Researcher: How does a small helical protein grip a site made mostly of loops, where charges of both signs lie among aromatic rings and prolines? The target is a dioxygenase from the Terrabacteria group.

Its sequence: MTNQNVRGRRAGVLVQQPPPPAPGELPQTPREIEGPYFRLGAPMRSNLLEPGDKPELILSGRVLNEKGKPIPGAIVQIWTSDHAGNYDMVGYKYHGYQYTDAEGRYQFVTIIPGAYEPRKAKHIHVKVQGVSSPITTQLYIEGEPGNEEDDFYNPDLLVHCTVDENGVKHGTFDFVIKQVTEQENVTPESLAARVR

The starting minibinder: GRRTLEELLDEARERLKAAVSDVISDDEVDRVIDSIEDVMEENDGDLSPYLVMEAVRRVNADVYEKFQDPENNAALFKALAVLG

Modeller: It has to bury nonpolar surface without stranding polar groups. Every complex here is modelled, so structures and binding outcomes are predictions, not measurements. Each mutant is compared with the parent, the best design so far.

Researcher: Take binder phenylalanine 77 to leucine. It touches target Pro36 and Met89, and its backbone hydrogen-bonds to Tyr37.

Modeller: Computed binding holds level, and Phe77 stays. Leucine touches target Tyr37 and Met89 without the hydrogen bond, so it probably covers this nonpolar patch adequately.

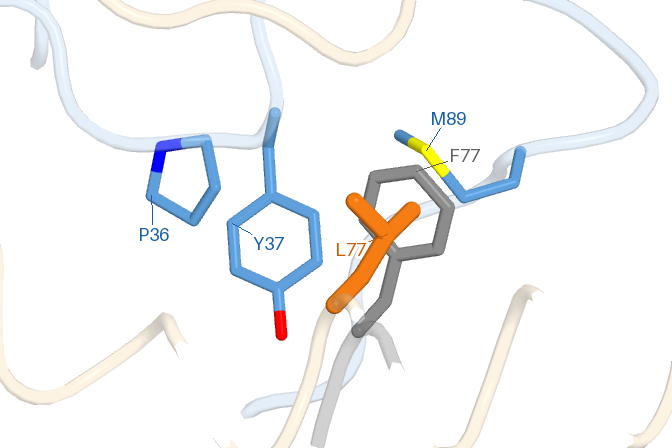
Phenylalanine 77 (gray) to leucine (orange), with target Pro36, Tyr37 and Met89 (blue). These views use one predicted model apiece and draw its polar contacts as dashes; the discussion ignores those that don't recur across predictions.

Researcher: What about alanine 81 to leucine, in the binder loop resting against target Tyr116?

Modeller: That is expected to hurt. The mutant has no reliable placement, so crowding by the larger side chain is only a guess.

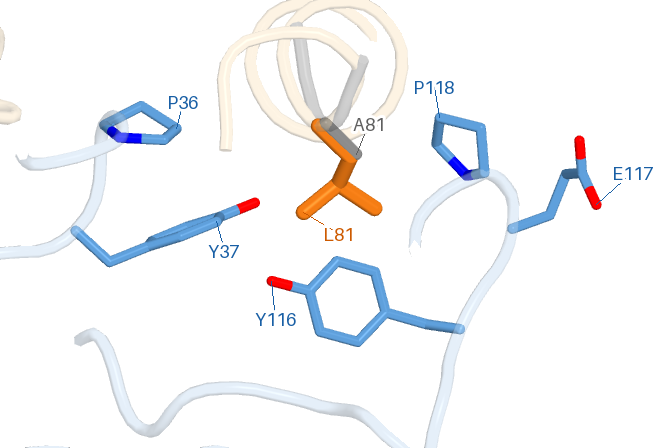
Alanine 81 to leucine, near target Tyr37, Tyr116 and Pro118.

Researcher: And alanine 81 to valine, beside that same tyrosine?

Modeller: A large predicted loss, again with uncertain placement. Both replacements add bulk, and valine's branching near the backbone may be especially awkward. Ala81 stays.

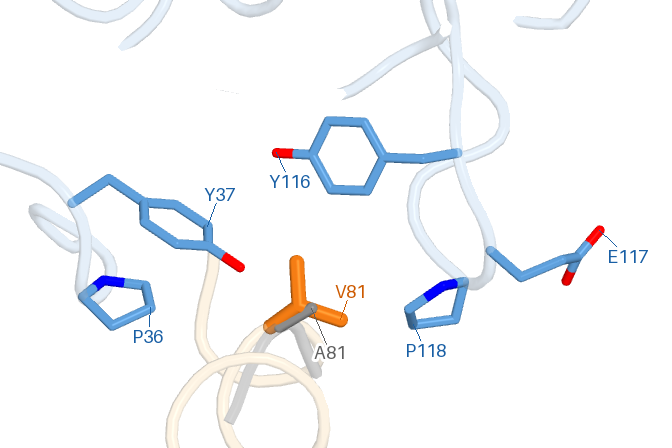
Alanine 81 to valine, near target Tyr37, Tyr116 and Pro118.

Researcher: Now combine glutamate 6 to glutamine, glutamate 41 to aspartate and valine 82 to proline. The glutamates, in helices 1 and 2, touch target Arg9, and the loop valine touches target Pro118.

Modeller: Computed binding goes up sharply, and this mutant becomes the parent. Binder Gln6 has no consistent contact, Asp41 grazes target Arg9, and Pro82 meets target Pro118. Proline may stiffen the loop, but no single mutation can take the credit.

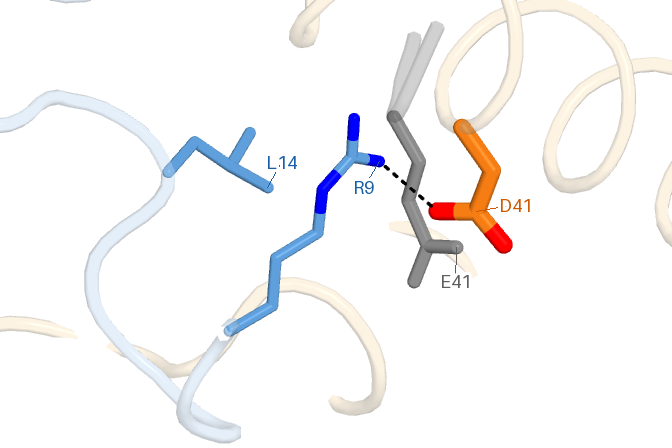
Glutamate 41 to aspartate, with target Arg9 and Leu14.

Researcher: How does phenylalanine 77 to isoleucine fare? In this parent the ring, in helix 5, lies against target Tyr37 and Met89.

Modeller: It is predicted to impair binding and is dropped. Isoleucine touches target Pro36 and Tyr37 but loses Met89 and the backbone hydrogen bond. Since leucine is tolerated in the earlier parent, shape or reach probably matters more than aromaticity.

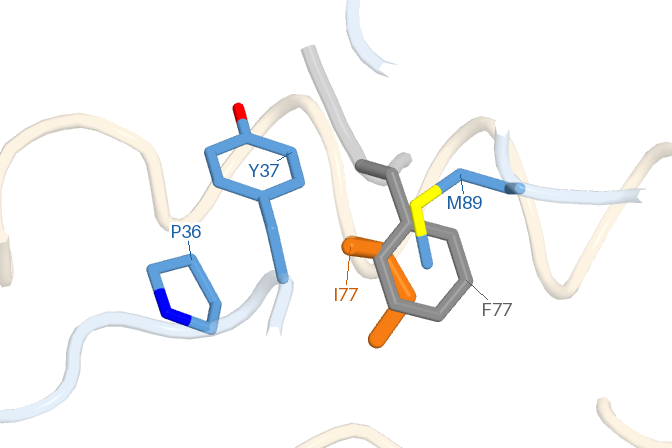
Phenylalanine 77 to isoleucine, with target Pro36, Tyr37 and Met89.

Researcher: Consider valine 63 to leucine, proline 82 to valine and glycine 84 to aspartate together. Binder Val63, in helix 4, has no lasting contact, Pro82 touches target Pro118, and Gly84's backbone hydrogen-bonds to target Arg119 and His125.

Modeller: The mutant is less likely to bind, by the model, so the parent stands. Leu63 remains uninvolved and Val82 keeps the contact. Asp84 adds hydrogen bonds, including to target Tyr116 and His123. Stripping water from its charge may cost more than these repay, or losing proline may be responsible.

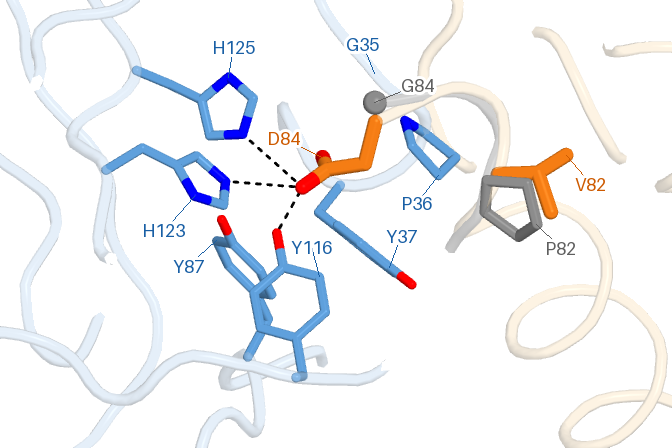
Glycine 84 to aspartate and proline 82 to valine, with target Tyr116, His123 and His125.

Researcher: What of proline 49 to alanine, in helix 3, against target Arg39 and Met89?

Modeller: A predicted gain, carried forward. Alanine only brushes target Glu34, Gly35, Pro36 and Phe38. Elsewhere, binder Arg2 trades its salt bridge to target Glu32 for hydrogen bonds to Arg10, Ala11 and Tyr153, and binder Asp46 escapes the like charge of target Glu34. Removing proline may let the binder settle differently.

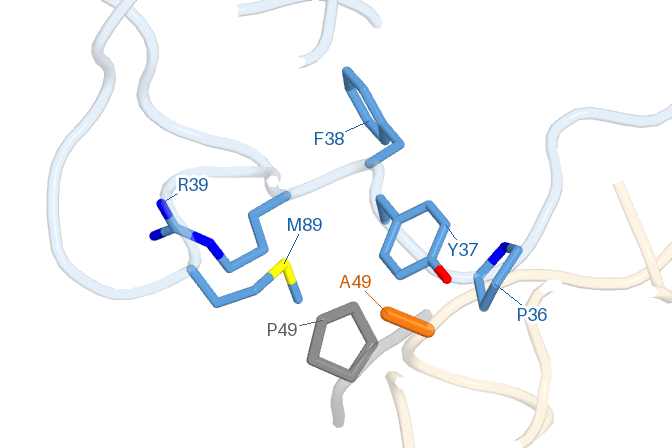
Proline 49 to alanine, with target Pro36, Phe38, Arg39 and Met89.

Researcher: And isoleucine 24 to valine, in a loop with no regular target contact?

Modeller: It is expected to help and joins the parent. Valine makes no regular contact either, yet binder Asp46, Leu47 and Leu80 gain contacts with target Ile33, Gly35 and Pro36, respectively. The effect is presumably indirect, as nothing local explains it.

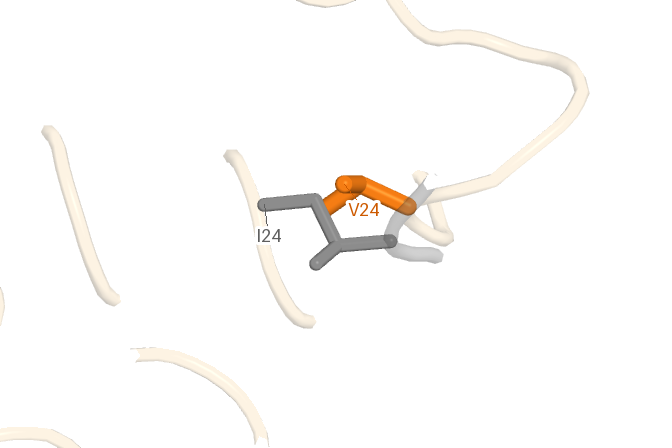
Isoleucine 24 to valine, with no target residue close enough to draw.

Researcher: Binder Leu8, in helix 1, leans on target Phe152. What does leucine 8 to phenylalanine do?

Modeller: Computed binding goes down, so leucine stays. The ring reaches target Ala11 and Asp151 as well, but binder Arg3 loses its backbone hydrogen bond to Asp151. The added bulk may displace its neighbours.

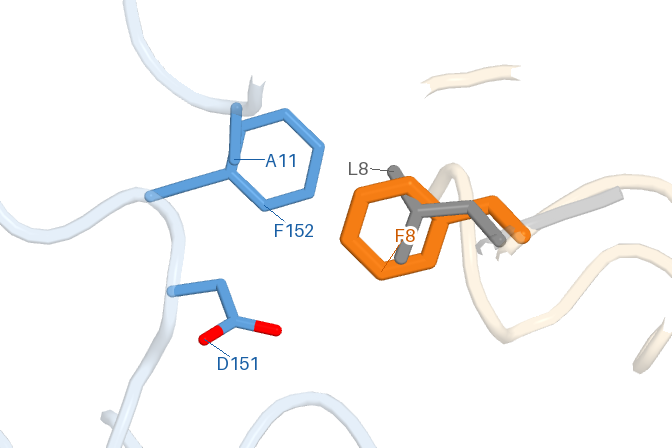
Leucine 8 to phenylalanine, with target Ala11, Asp151 and Phe152.

Researcher: Suppose leucine 8 to glutamate comes with glutamate 37 to arginine and aspartate 44 to alanine. The leucine meets target Phe152, while the two acids form salt bridges with target Arg7 and Arg9, respectively.

Modeller: That is predicted to impair binding severely and is discarded. No dependable arrangement emerges. Putting charge on a nonpolar contact, facing arginine with arginine and deleting a salt bridge could each contribute.

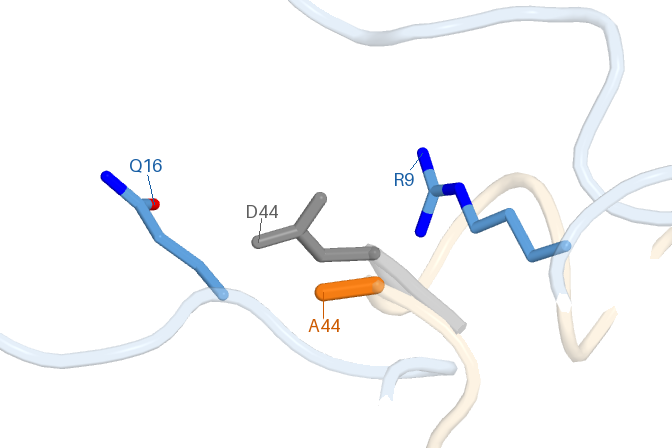
Aspartate 44 to alanine, laid onto the parent's pose, with target Arg9 and Gln16.

Researcher: What about aspartate 44 to leucine alone? This loop residue holds target Arg9 through both charge and backbone.

Modeller: A predicted loss, and aspartate stays. Leucine keeps the backbone hydrogen bond but cannot form the salt bridge, which suggests the charge matters.

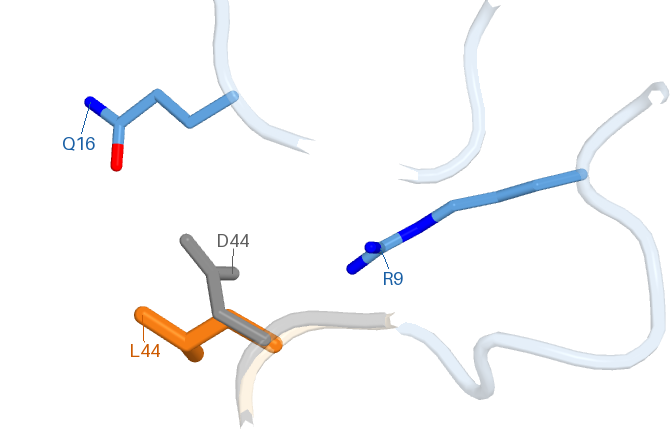
Aspartate 44 to leucine, with target Arg9 and Gln16.

Researcher: And proline 82 to isoleucine, against target Pro118?

Modeller: It is expected to hurt, so proline remains. Isoleucine keeps that contact, but the binder shifts and its Arg2 loses hydrogen bonds. This fits proline steadying the loop, as do both combined mutants involving this position.

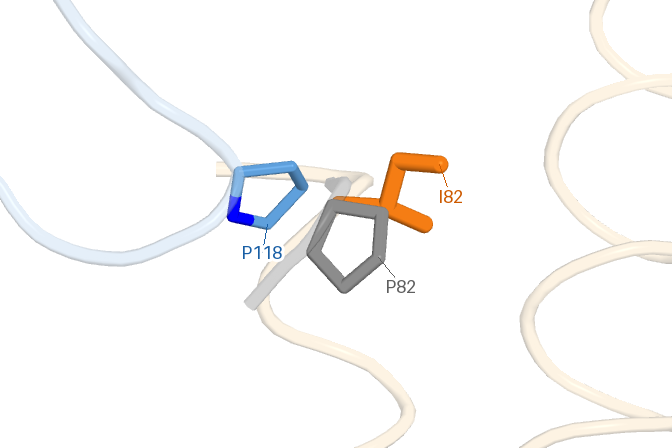
Proline 82 to isoleucine, with target Pro118.

Researcher: Take arginine 3 to glutamate, in the binder's opening loop. The arginine forms a salt bridge with target Asp151 and pairs backbones with target Ala11.

Modeller: Binding becomes less likely, by the model, and Arg3 is kept. Glutamate finds no stable partner and the binder moves, plausibly because target Asp151 repels it.

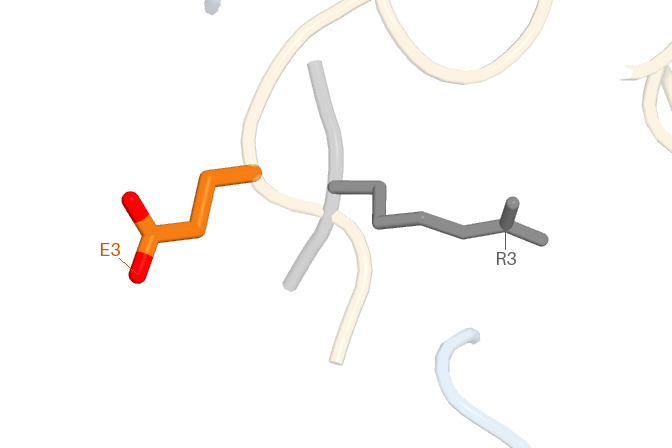
Arginine 3 to glutamate, with the parent laid onto the new pose and no target residue close enough to draw.

Researcher: How about leucine 5 to tryptophan, in helix 1? The leucine nestles against target Val6, Arg7 and Leu14, pairing backbones with Arg7 and Arg9.

Modeller: Predicted binding is essentially unchanged, and Leu5 stays. The binder shifts, and tryptophan retains only target Leu14. New contacts from binder Leu47 to target Glu34 and Pro36 may compensate.

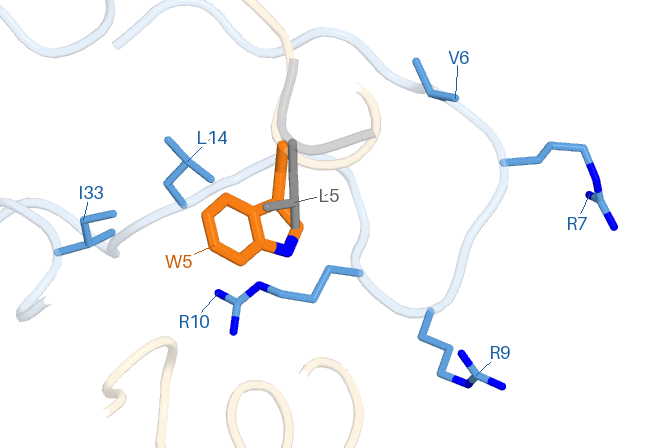
Leucine 5 to tryptophan, with target Val6, Arg7, Arg9 and Leu14.

Researcher: And alanine 49 to aspartate? The alanine skims the target around Pro36, Arg39 and Met89.

Modeller: Computed binding stays about the same, so alanine remains. Aspartate forms a salt bridge with target Arg39 and backbone hydrogen bonds with Pro36 and Phe38. The binder shifts, however, and its Arg2 loses hydrogen bonds, perhaps cancelling the benefit.

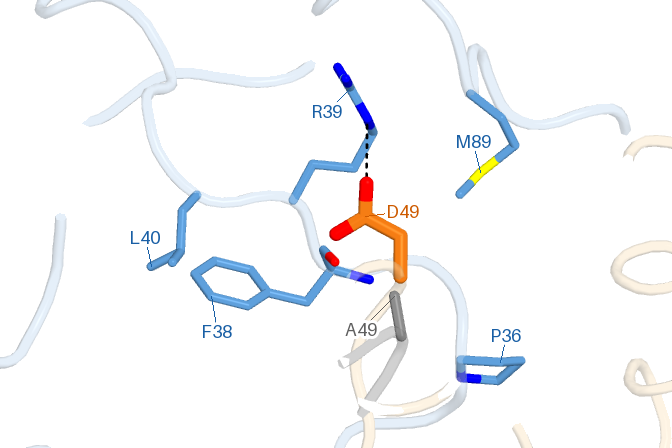
Alanine 49 to aspartate, with target Pro36, Phe38, Arg39 and Met89.

Researcher: Which design is best overall?

Modeller: The one carrying glutamate 6 to glutamine, isoleucine 24 to valine, glutamate 41 to aspartate, proline 49 to alanine and valine 82 to proline. It shows a large predicted gain over the start, with a confidently modelled interface.

Its sequence: GRRTLQELLDEARERLKAAVSDVVSDDEVDRVIDSIEDVMDENDGDLSAYLVMEAVRRVNADVYEKFQDPENNAALFKALAPLG

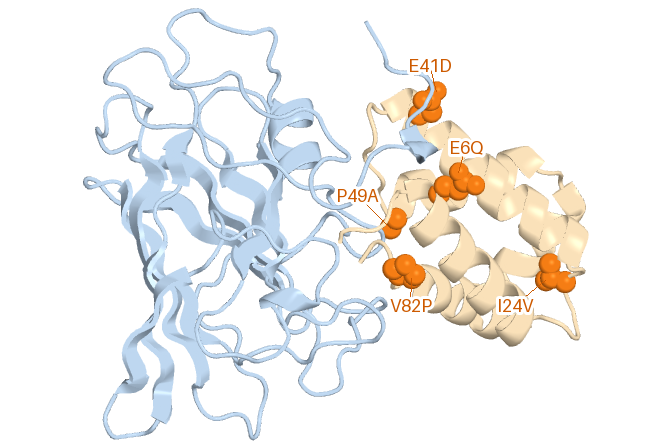
The final complex, with the target pale blue, the binder pale orange and side chains that differ from the start as orange spheres.

Researcher: What does this target want from a binder?

Modeller: The predictions favor complementary charges: binder Arg3 at target Asp151, binder Asp44 at target Arg9 and, less certainly, binder Glu37 at target Arg7. Hydrogen bonds from binder Arg2 and the backbone of Gly84 hold the chain's ends.

They also favor fitted nonpolar side chains: leucine at 8 against target Phe152, phenylalanine or leucine at 77 against target Met89, a small alanine at 81 beside target Tyr116, and proline at 82 against target Pro118. Binder position 49 does better with alanine or aspartate than proline, position 5 tolerates tryptophan, and position 24 prefers valine to isoleucine.

They argue against removing or reversing the paired charges, enlarging binder residues 8 or 81, and putting isoleucine at 77 or 82. Extra contacts alone do not ensure a predicted gain, especially when others are lost elsewhere.